The starting design is a nanobody of 126 residues, and its target is an ACT domain-containing protein from Alphaproteobacteria.

The target's sequence is: MRADPSGAAAPSQATASAPHPHRVTCFAIRACADPGLMPRVLEVFAKRSLTPERWHADRMGPERDELAIDVQVADLSQHESAFLARLLRQIWGVEAVLTSDKDFA

The starting nanobody's sequence is: QVQLQESGGGLVAAGGSLRLSCAASGNVYRIFQMGWYRQAPGKERELVASIKASGVLEYADSVKGRFTISRDNAKNTVYLAMASLKPEDTAVYYCAALVLYRPAGSPNRLGIGLYWGQGTQVTVSS

Computed backbone of the complex, before any changes:
């Protein structure tokens, strides 16, 4: 009785299925405009091997002394998002951190 | 240009109380955050308590319910009221402040800096 030889790999029959929803967590950060602040914010993600999909900051406030920061990271669990928000809140000069999620197909 | 002066440290028996003060002086325009850190021998410096410009408070779990941070904005001063002190609270306590200041010679640009006090020793004897 002959063992069946492995066949050649067929071309993938996995149609490109509809794109999976990709959850993106948005961290909205309000902070003091310390020149070192954005590096410290981004380091939180870098230390965890996370490359944000997008980051942006605007100077704001009556003396241009504040930053409004938006950092977007794909595919975080709820627990990971809460943990990162907690780390961000511990950065000196960070006043507030709000998280929200958006889904993309 | 900005200086932080701590006071109120010392030796106290377990169960006792102390009140630390830290005043920011110099060319202070605005304070974004003030707080207290401590460092015991052989340990890393740790946050004890802080107060943000908005009034949001943070406390280390080990001091919650025993320590109270407060501030007097008119005096640029932060206080740490420490009650029910334990030998484990023995450390050098450092004031820290994130300050917006106006540098001499640069009237159109404000500077931002994190400043530290020199530290005040708190020793709790059993």
């Amino acid at each position: 009785m002959r063992a069946d030889p492995s066949g050649a790999a067929a071309p993938s029959q996995a149609t490109a299925s509809a794109p999976h929803p990709h959850r993106v967590t948005c961290f909205a950060i309000r902070a003091c405009a310390d020149p070192g602040l954005m590096p410290r914010v981004l380091e939180v993600f870098a230390k965890r091997s996370l490359t944000p999909e997008r980051w942006h900051a605007d100077r704001m406030g009556p003396e241009r002394d504040e930053l409004a920061i938006d950092v977007q990271v794909a595919d975080l669990s709820q627990h990971e998002s809460a943990f990162l928000a907690r780390l961000l809140r511990q950065i000196w000069g960070v006043e507030a951190v709000l998280t929200s999620d958006k889904d993309f197909a | 240009q900005v200086q932080l002066q701590e006071s109120g440290g010392g030796l106290v028996a377990a169960g006792g109380s102390l009140r630390l003060s830290c005043a920011a002086s110099g060319n202070v325009y605005r304070i974004f955050q003030m707080g207290w850190y401590r460092q015991a021998p052989g340990k890393e410096r740790e946050l004890v308590a802080s107060i943000k410009a908005s009034g949001v408070l943070e406390y280390a779990d080990s001091v919650k319910g025993r320590f109270t941070i407060s501030r007097d904005n008119a005096k640029n001063t932060v206080y740490l009221a420490m009650a029910s002190l334990k030998p484990e609270d023995t450390a050098v306590y450092y004031c820290a402040a994130l300050v917006l200041y106006r540098p001499a010679g640069s009237p159109n640009r404000l500077g931002i800096g994190l400043y530290w006090g020199q530290g005040t020793q708190v020793t709790v004897s059993s």

Every structure and binding effect described here is predicted by computation, and none is measured. Residues are numbered sequentially along each chain, without an antibody numbering scheme.

The nanobody surrounds the target's W92, a loop residue, with Q33 from CDR1, Y37 from the framework, S50 from CDR2, and A96, L98 and L114 from CDR3. Its Y29, R30, F32, L100 and L110 meet an acidic stretch of the target made of E63, D65 and E66. In CDR2, K52 and S54 lie against the target's E95, while I112 in CDR3 covers the target's C32, A33 and D34. Each step swaps one or more binder residues in the running best, which at first is this design.

Take Y to V at position 29 and F to Y at position 32, both in CDR1, with L to T at position 98 in CDR3. Which is predicted to bind more tightly, this variant or the running best? The running best. V29 gives up the tyrosine's contact with the target's E63, though Y32 adds hydrogen bonding to the target's D65. T98 trades nonpolar contact with the target's C32 and W92 for a hydrogen bond to W92, and the binder's Y37 loses its own bond to that tryptophan. The lost packing may outweigh the polar gains, but the swaps cannot be judged separately.

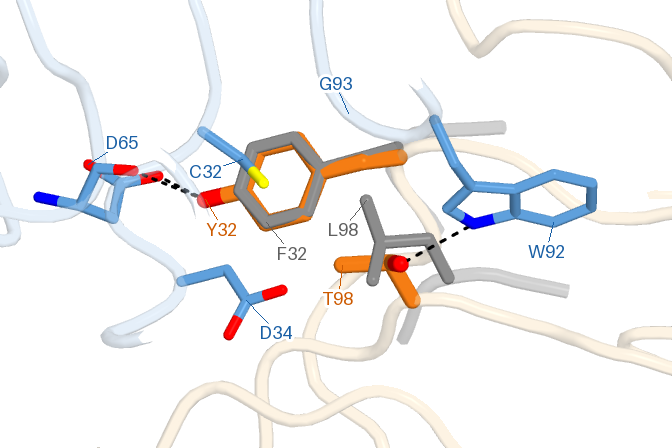
F to Y at position 32 and L to T at position 98 are shown near the target's C32, D65 and W92, with old side chains in gray, new ones in orange and target residues in blue. Each close-up shows one of several predicted models, with close polar atoms joined by dashes; the description keeps to bonds found in a majority of the models.

What happens to predicted binding with F to V at position 32, E to V at position 58 in CDR2, and A to F at position 96 in CDR3? It deteriorates sharply. Beforehand, the binder's F32 rests against the target's C32 and D65, E58 grazes R89 and Q90, and A96 touches W92. The variant cannot be placed reliably on the target, so there are no new contacts to interpret and no single swap to blame.

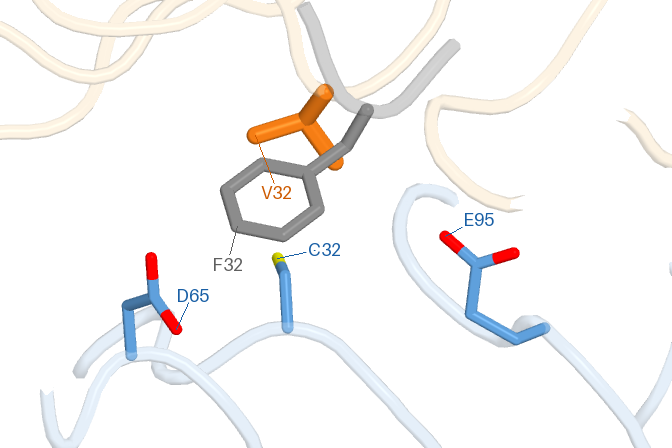
F to V at position 32 is shown with the target's C32, D65 and E95.

Is S to K at position 54, in CDR2, expected to enhance or reduce affinity? It is expected to reduce it. The serine hydrogen-bonds to the target's E95 through both its backbone and its side chain, whereas the lysine hardly reaches that glutamate. Opposite charges look attractive on paper, but this spot seems to suit a short side chain with a well-placed hydroxyl.

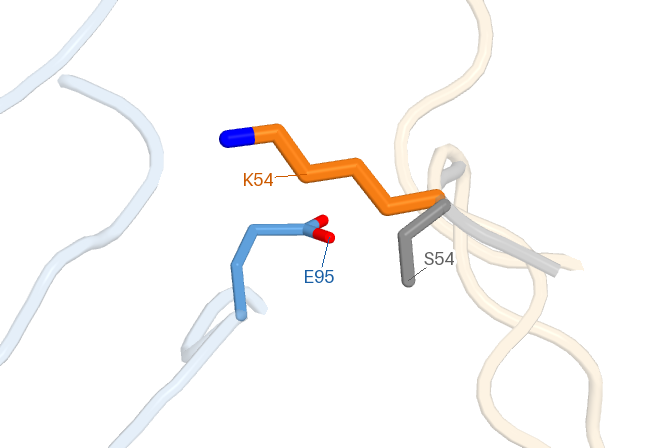
S to K at position 54 is shown beside the target's E95.

Now combine R to K at position 30 and F to Y at position 32, in CDR1, with A to R at position 53 in CDR2. Does the variant or the running best have the tighter predicted binding? The variant does, and it becomes the running best with all three swaps. Y32 keeps the ring contact with the target's C32 and D65 and adds hydrogen bonds to the backbone and side chain of D65. K30 keeps the arginine's salt bridge to the target's D65 but drops the one to E66, and the binder's I112 slips off the target's C32. R53, like the alanine, only brushes the target's E95. The new hydroxyl is a plausible contributor, although this step does not isolate it.

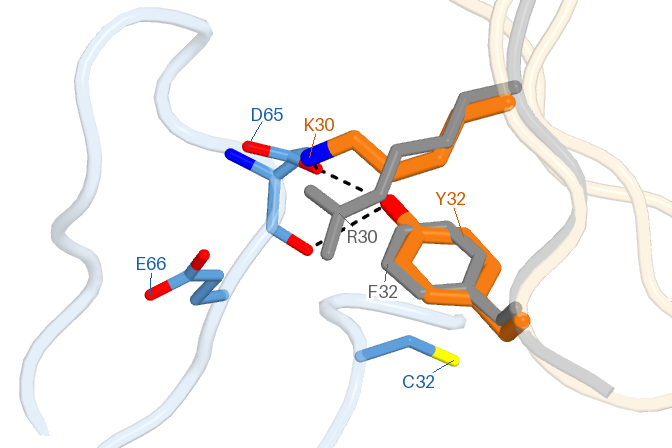
F to Y at position 32 and R to K at position 30 are shown with the target's C32, D65 and E66.

How does modelled binding respond to Y to G at position 32? It probably deteriorates. Glycine has neither a ring to lay against the target's C32 and D65 nor a hydroxyl to bond with D65, and only faint contact with C32 remains. Other contacts shift, with the binder's L110 moving from the target's E63 to D65, but they apparently cannot replace the tyrosine.

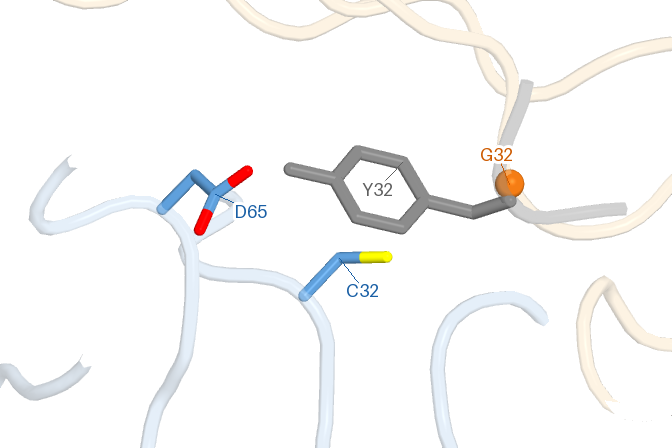
Y to G at position 32 is shown with the target's C32 and D65.

Should A to I at position 96, in CDR3, be expected to raise or lower affinity? It is expected to raise it, and the swap joins the running best. Both residues touch the target's W92, but isoleucine offers more nonpolar surface and may fill the space beside the indole ring more snugly. The binder's K30 also gains a salt bridge to the target's E66.

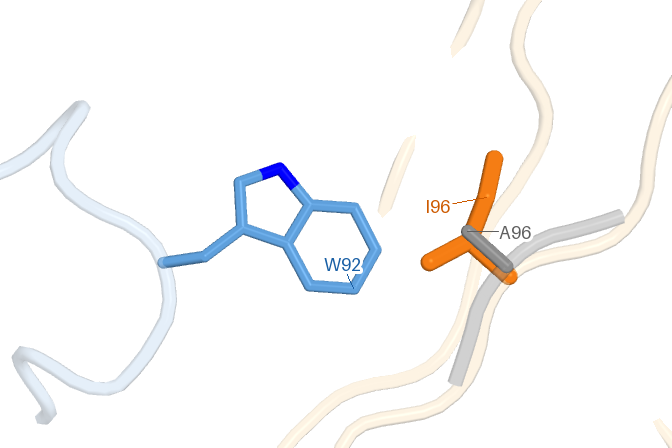
A to I at position 96 is shown next to the target's W92.

Compare the running best with a variant carrying R to K at position 53: which is predicted to hold the target more tightly? The running best. The arginine only skims the target's E95, and the lysine skims E66 and E95 with the same positive charge. These slight contacts explain little, though the binder's K30 does lose its salt bridge to the target's E66.

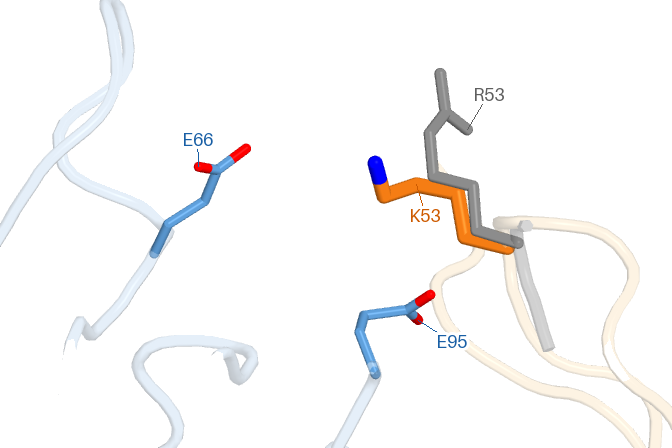
R to K at position 53 is shown with the target's E66 and E95.

What becomes of predicted binding when the binder carries Q to W at position 33, in CDR1? It falls steeply. The glutamine lies against the target's W92 and hydrogen-bonds to the backbone of G93. With tryptophan, no trustworthy arrangement of the complex emerges. A likely reading is that the bulky ring cannot fit where the slim amide sits or reproduce its bond.

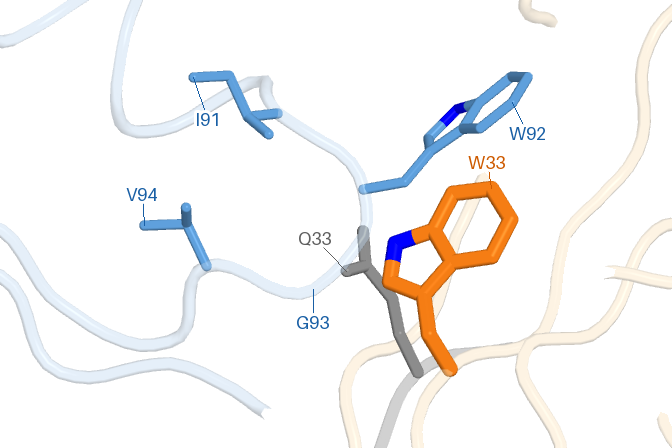
Q to W at position 33 is shown with the target's I91, W92, G93 and V94.

Is Y to W at position 29 expected to strengthen or weaken binding? It is expected to weaken it. In the running best, the tyrosine both leans on the target's E63 and hydrogen-bonds to it. Tryptophan keeps the contact without the bond, and the binder's K30 loses its bridge to the target's E66. An aromatic ring alone seems to do only part of the job.

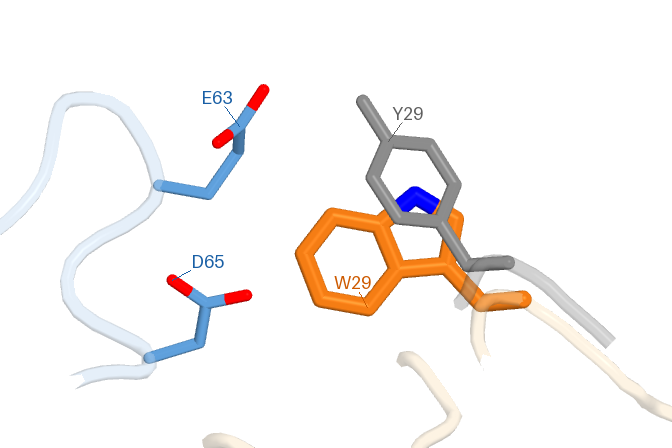
Y to W at position 29 is shown with the target's E63 and D65.

Put K to Y at position 30 against the running best: which comes out tighter in the prediction? The running best, by a wide margin. The lysine forms salt bridges with the target's D65 and E66, while the neutral tyrosine finds no lasting partner. The binder's R53 picks up a bridge to E66 without rescuing the design. Since both arginine and lysine pair with these acids, position 30 appears to need a positive charge.

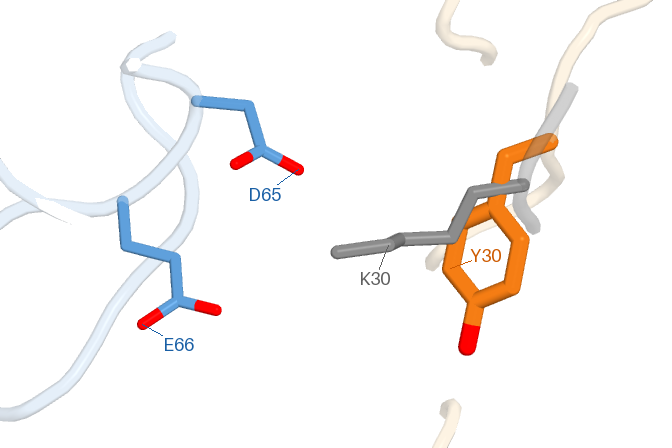
K to Y at position 30 is shown with the target's D65 and E66.

What happens to computed binding with S to E at position 54 in CDR2, plus I to T at position 112 and L to F at position 114 in CDR3? It deteriorates greatly. E54 loses the serine's hydrogen bonds and sets one acid against another, the target's E95. T112 exchanges contact with the target's A33 for contact with P35 and a hydrogen bond to D34, and F114 reaches the target's R40 as well as W92. The binder's R102 gains a salt bridge to the target's E63, while K30 loses its bridge to E66. Position 54 is a reasonable suspect, given the lysine result there, but the swaps are not separated.

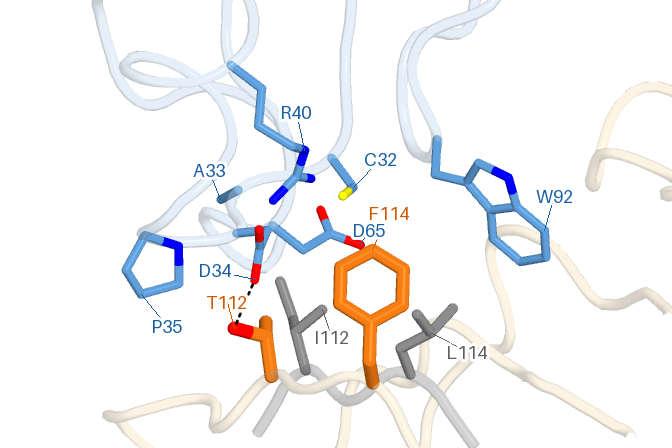
I to T at position 112 and L to F at position 114 are shown with target residues including A33, D34, P35, R40 and W92.

Is L to Y at position 110, in CDR3, predicted to enhance or reduce affinity? It is predicted to reduce it. The leucine's close contact with the target's E63 gives way to a hydrogen bond, and the binder's K30 parts from the target's E66. An exposed hydrogen bond competes with water, so it may be worth less than the packing it replaces.

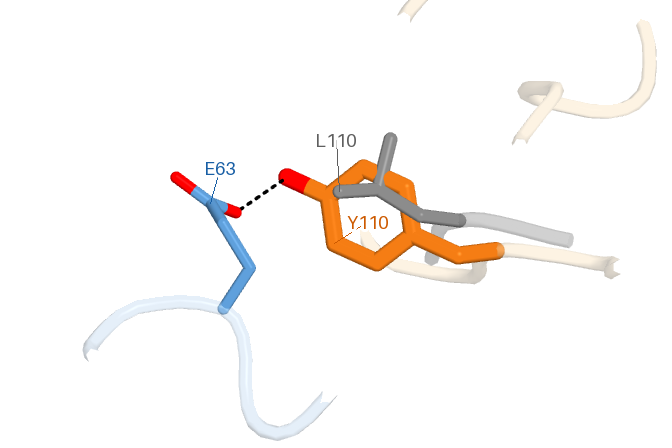
L to Y at position 110 is shown beside the target's E63.

Between the running best and a variant with Y to F at position 32, which is modelled as the tighter binder? The running best. Phenylalanine still rests against the target's C32 and D65, but the hydrogen bonds to D65 vanish, as does the bridge from the binder's K30 to the target's E66. This swap removes only the hydroxyl, so it supports the idea that the group helps when tyrosine first enters the running best.

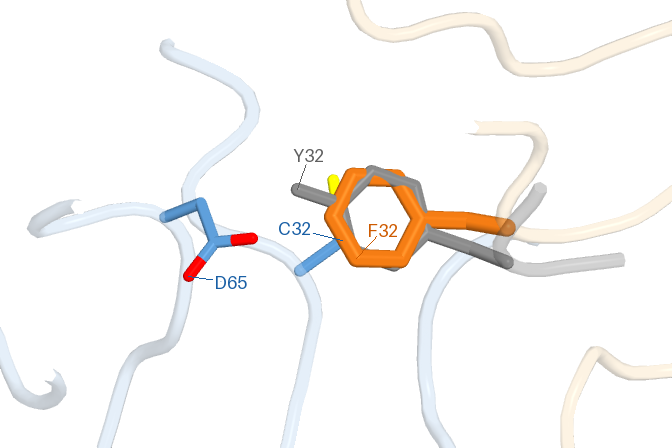
Y to F at position 32 is shown with the target's C32 and D65.

How does predicted binding change with G to K at position 111, in CDR3? It probably improves, and the lysine is carried into the running best. Neither residue makes lasting contact with the target, and the binder's L114 even loses touch with the target's W92, so the contacts do not explain the gain. Long-range attraction to the acidic stretch or a less flexible loop is possible, but both are conjecture.

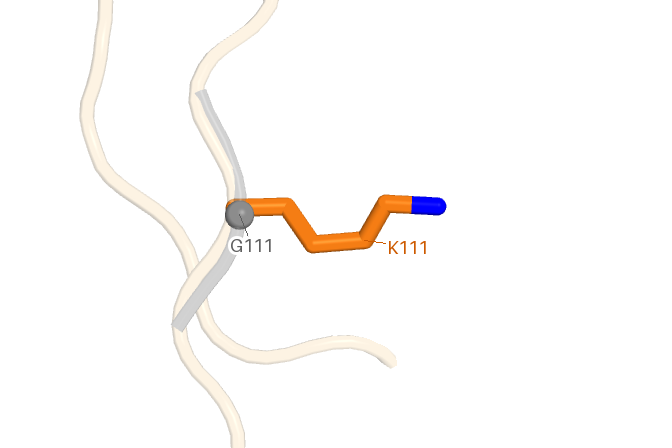
G to K at position 111 is shown, with no target residue near enough to be drawn.

Consider Y to E at position 29 and Y to L at position 32, in CDR1, with L to G at position 100 in CDR3. Is the set expected to enhance or reduce affinity? It is expected to reduce it strongly. E29 puts a negative charge close to the target's E63 where the tyrosine offers a hydrogen bond. L32 keeps only the contact with the target's C32, and G100 abandons the leucine's contact with D65. Among other shifts, the binder's R53 forms a salt bridge to D65, but this apparently cannot offset so much disruption along the acidic stretch. Each swap's share is unknown.

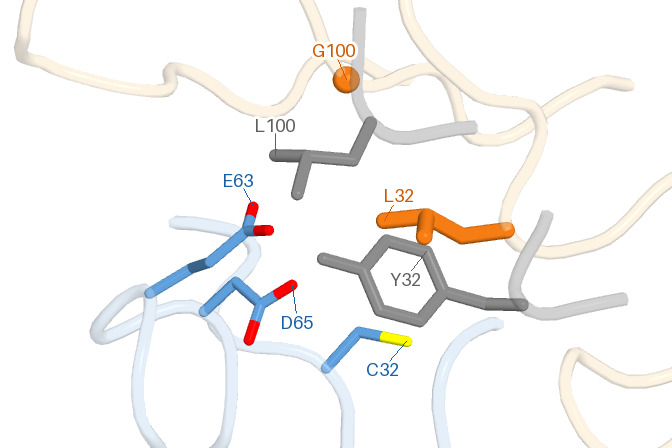
Y to L at position 32 and L to G at position 100 are shown with the target's C32, E63 and D65.

Try K to D at position 52, in CDR2: does this variant or the running best bind more tightly in the model? The running best, by far. The lysine hydrogen-bonds to the backbone of the target's R89 and V94 and lies along E95. With aspartate, the binder adopts a different pose, in which D52 merely grazes the target's Q78. A short acid cannot donate those bonds and would probably be repelled by E95, which suggests that the lysine helps set the binding orientation.

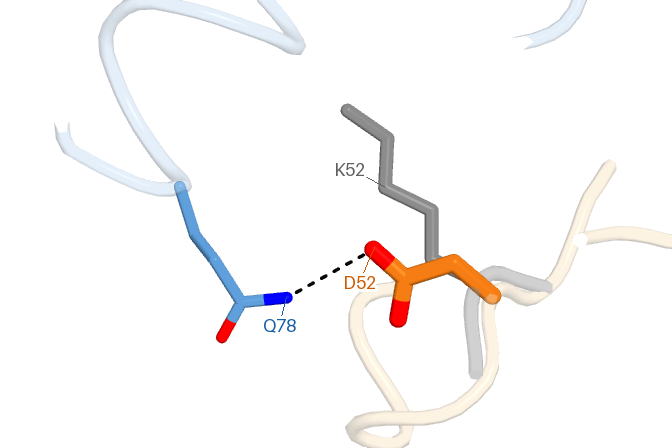
K to D at position 52 is shown with the target's Q78, the old binder laid onto the new pose.

What happens to predicted binding when the binder carries M to L at position 34, in CDR1? It stays about level, and the running best keeps its methionine. Both hydrophobic side chains have only marginal contact with the target's W92, which may be why the exchange matters little. The binder's L114 regains contact with W92 without a clear benefit.

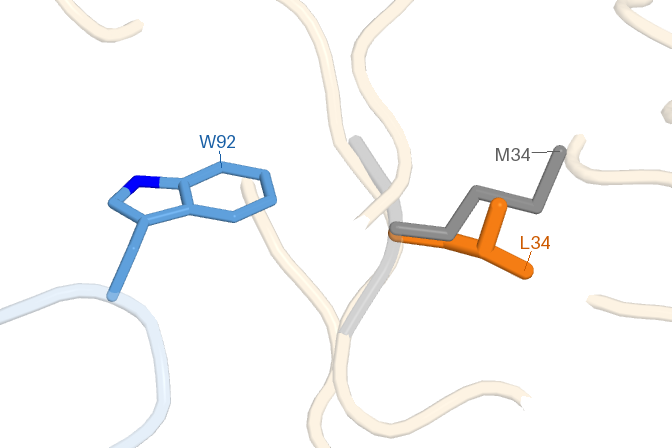
M to L at position 34 is shown near the target's W92.

Are Y to F at position 32, E to D at position 58 and I to F at position 96 together expected to raise or lower affinity? They are expected to lower it greatly. F32 again lacks the hydrogen bonds to the target's D65, and D58, like the glutamate, has only glancing contact near the target's Q90. F96 still touches the target's W92, but the binder's Q33, S50 and L98 lose that contact as L114 and W116 gain it. The ring at position 96 may be too large for the pocket, which would fit the earlier variant containing it, though it is never tested alone.

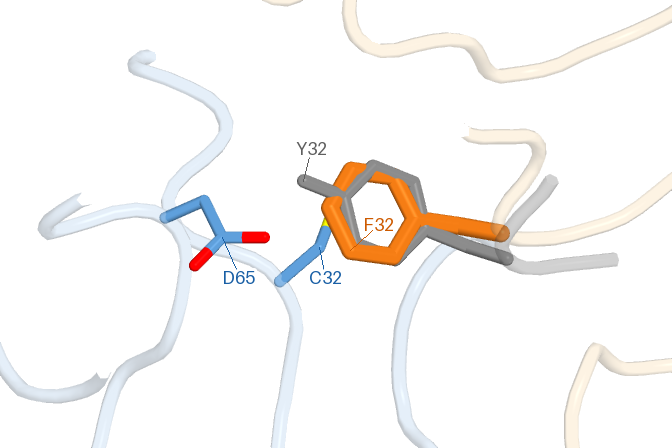
Y to F at position 32 is shown with the target's C32 and D65.

Take S to A at position 50 and K to R at position 52, in CDR2, with A to Q at position 97 in CDR3. Which is predicted to bind more tightly, the variant or the running best? The running best, by a large margin. A50 still touches the target's W92, R52 keeps the lysine's contacts with R89, V94 and E95, and Q97 remains at the fringe of W92, so the swapped residues' own contacts do not explain the drop. Elsewhere, the binder's K30 loses its bridge to the target's E66, Y32 its bond to the backbone of D65, and S54 its backbone bond to E95. That hints at a small shift across the interface, with no single swap identifiable as the cause.

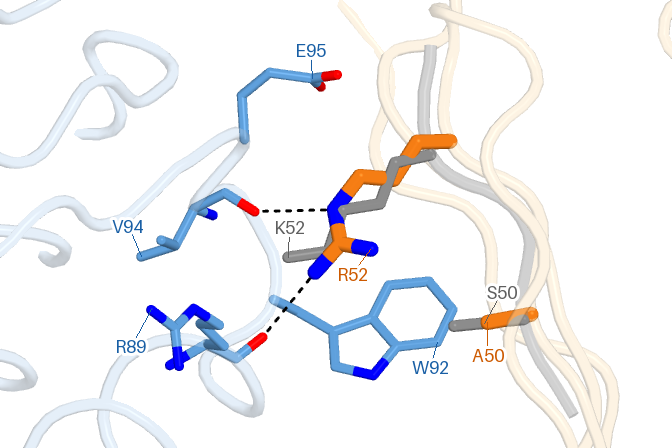
K to R at position 52 and S to A at position 50 are shown with the target's R89, W92, V94 and E95.

The best design overall carries R to K at position 30, F to Y at position 32, A to R at position 53, A to I at position 96 and G to K at position 111. It is predicted to bind far better than the starting design, and its interface is modelled with confidence.

Its sequence is: QVQLQESGGGLVAAGGSLRLSCAASGNVYKIYQMGWYRQAPGKERELVASIKRSGVLEYADSVKGRFTISRDNAKNTVYLAMASLKPEDTAVYYCIALVLYRPAGSPNRLKIGLYWGQGTQVTVSS

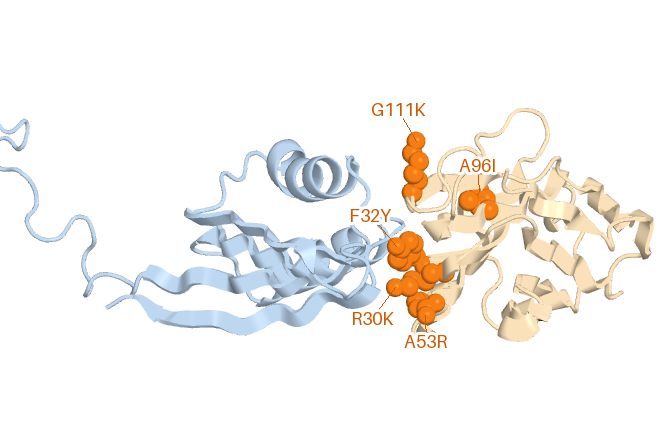
The whole final complex is shown with the target in pale blue, the binder in pale orange and the side chains that differ from the start as orange spheres.

Around the target's W92, the predictions favor a close-fitting pocket formed by the binder's Q33, Y37, S50, I96 and L98. Position 96 does better with isoleucine than with alanine, and position 33 suits a slim glutamine that can bond to the backbone of the target's G93. Large rings at either position appear only in much poorer designs.

Along the target's E63, D65 and E66, the predictions favor a positive charge at binder position 30 and tyrosines at positions 29 and 32, where ring and hydroxyl both make contact. Leucines at positions 100 and 110 supply packing beside them, and I112 covers the target's C32, A33 and D34. Near the target's E95, they favor lysine at binder position 52 to reach the backbone of R89 and V94, and a small hydrogen-bonding serine at position 54. Arginine at position 53 and lysine at position 111 are also preferred, for reasons the contacts leave unclear. The predictions argue against placing acids opposite the target's acids, crowding W92, and giving up an established contact for a charge or hydrogen bond that merely looks complementary.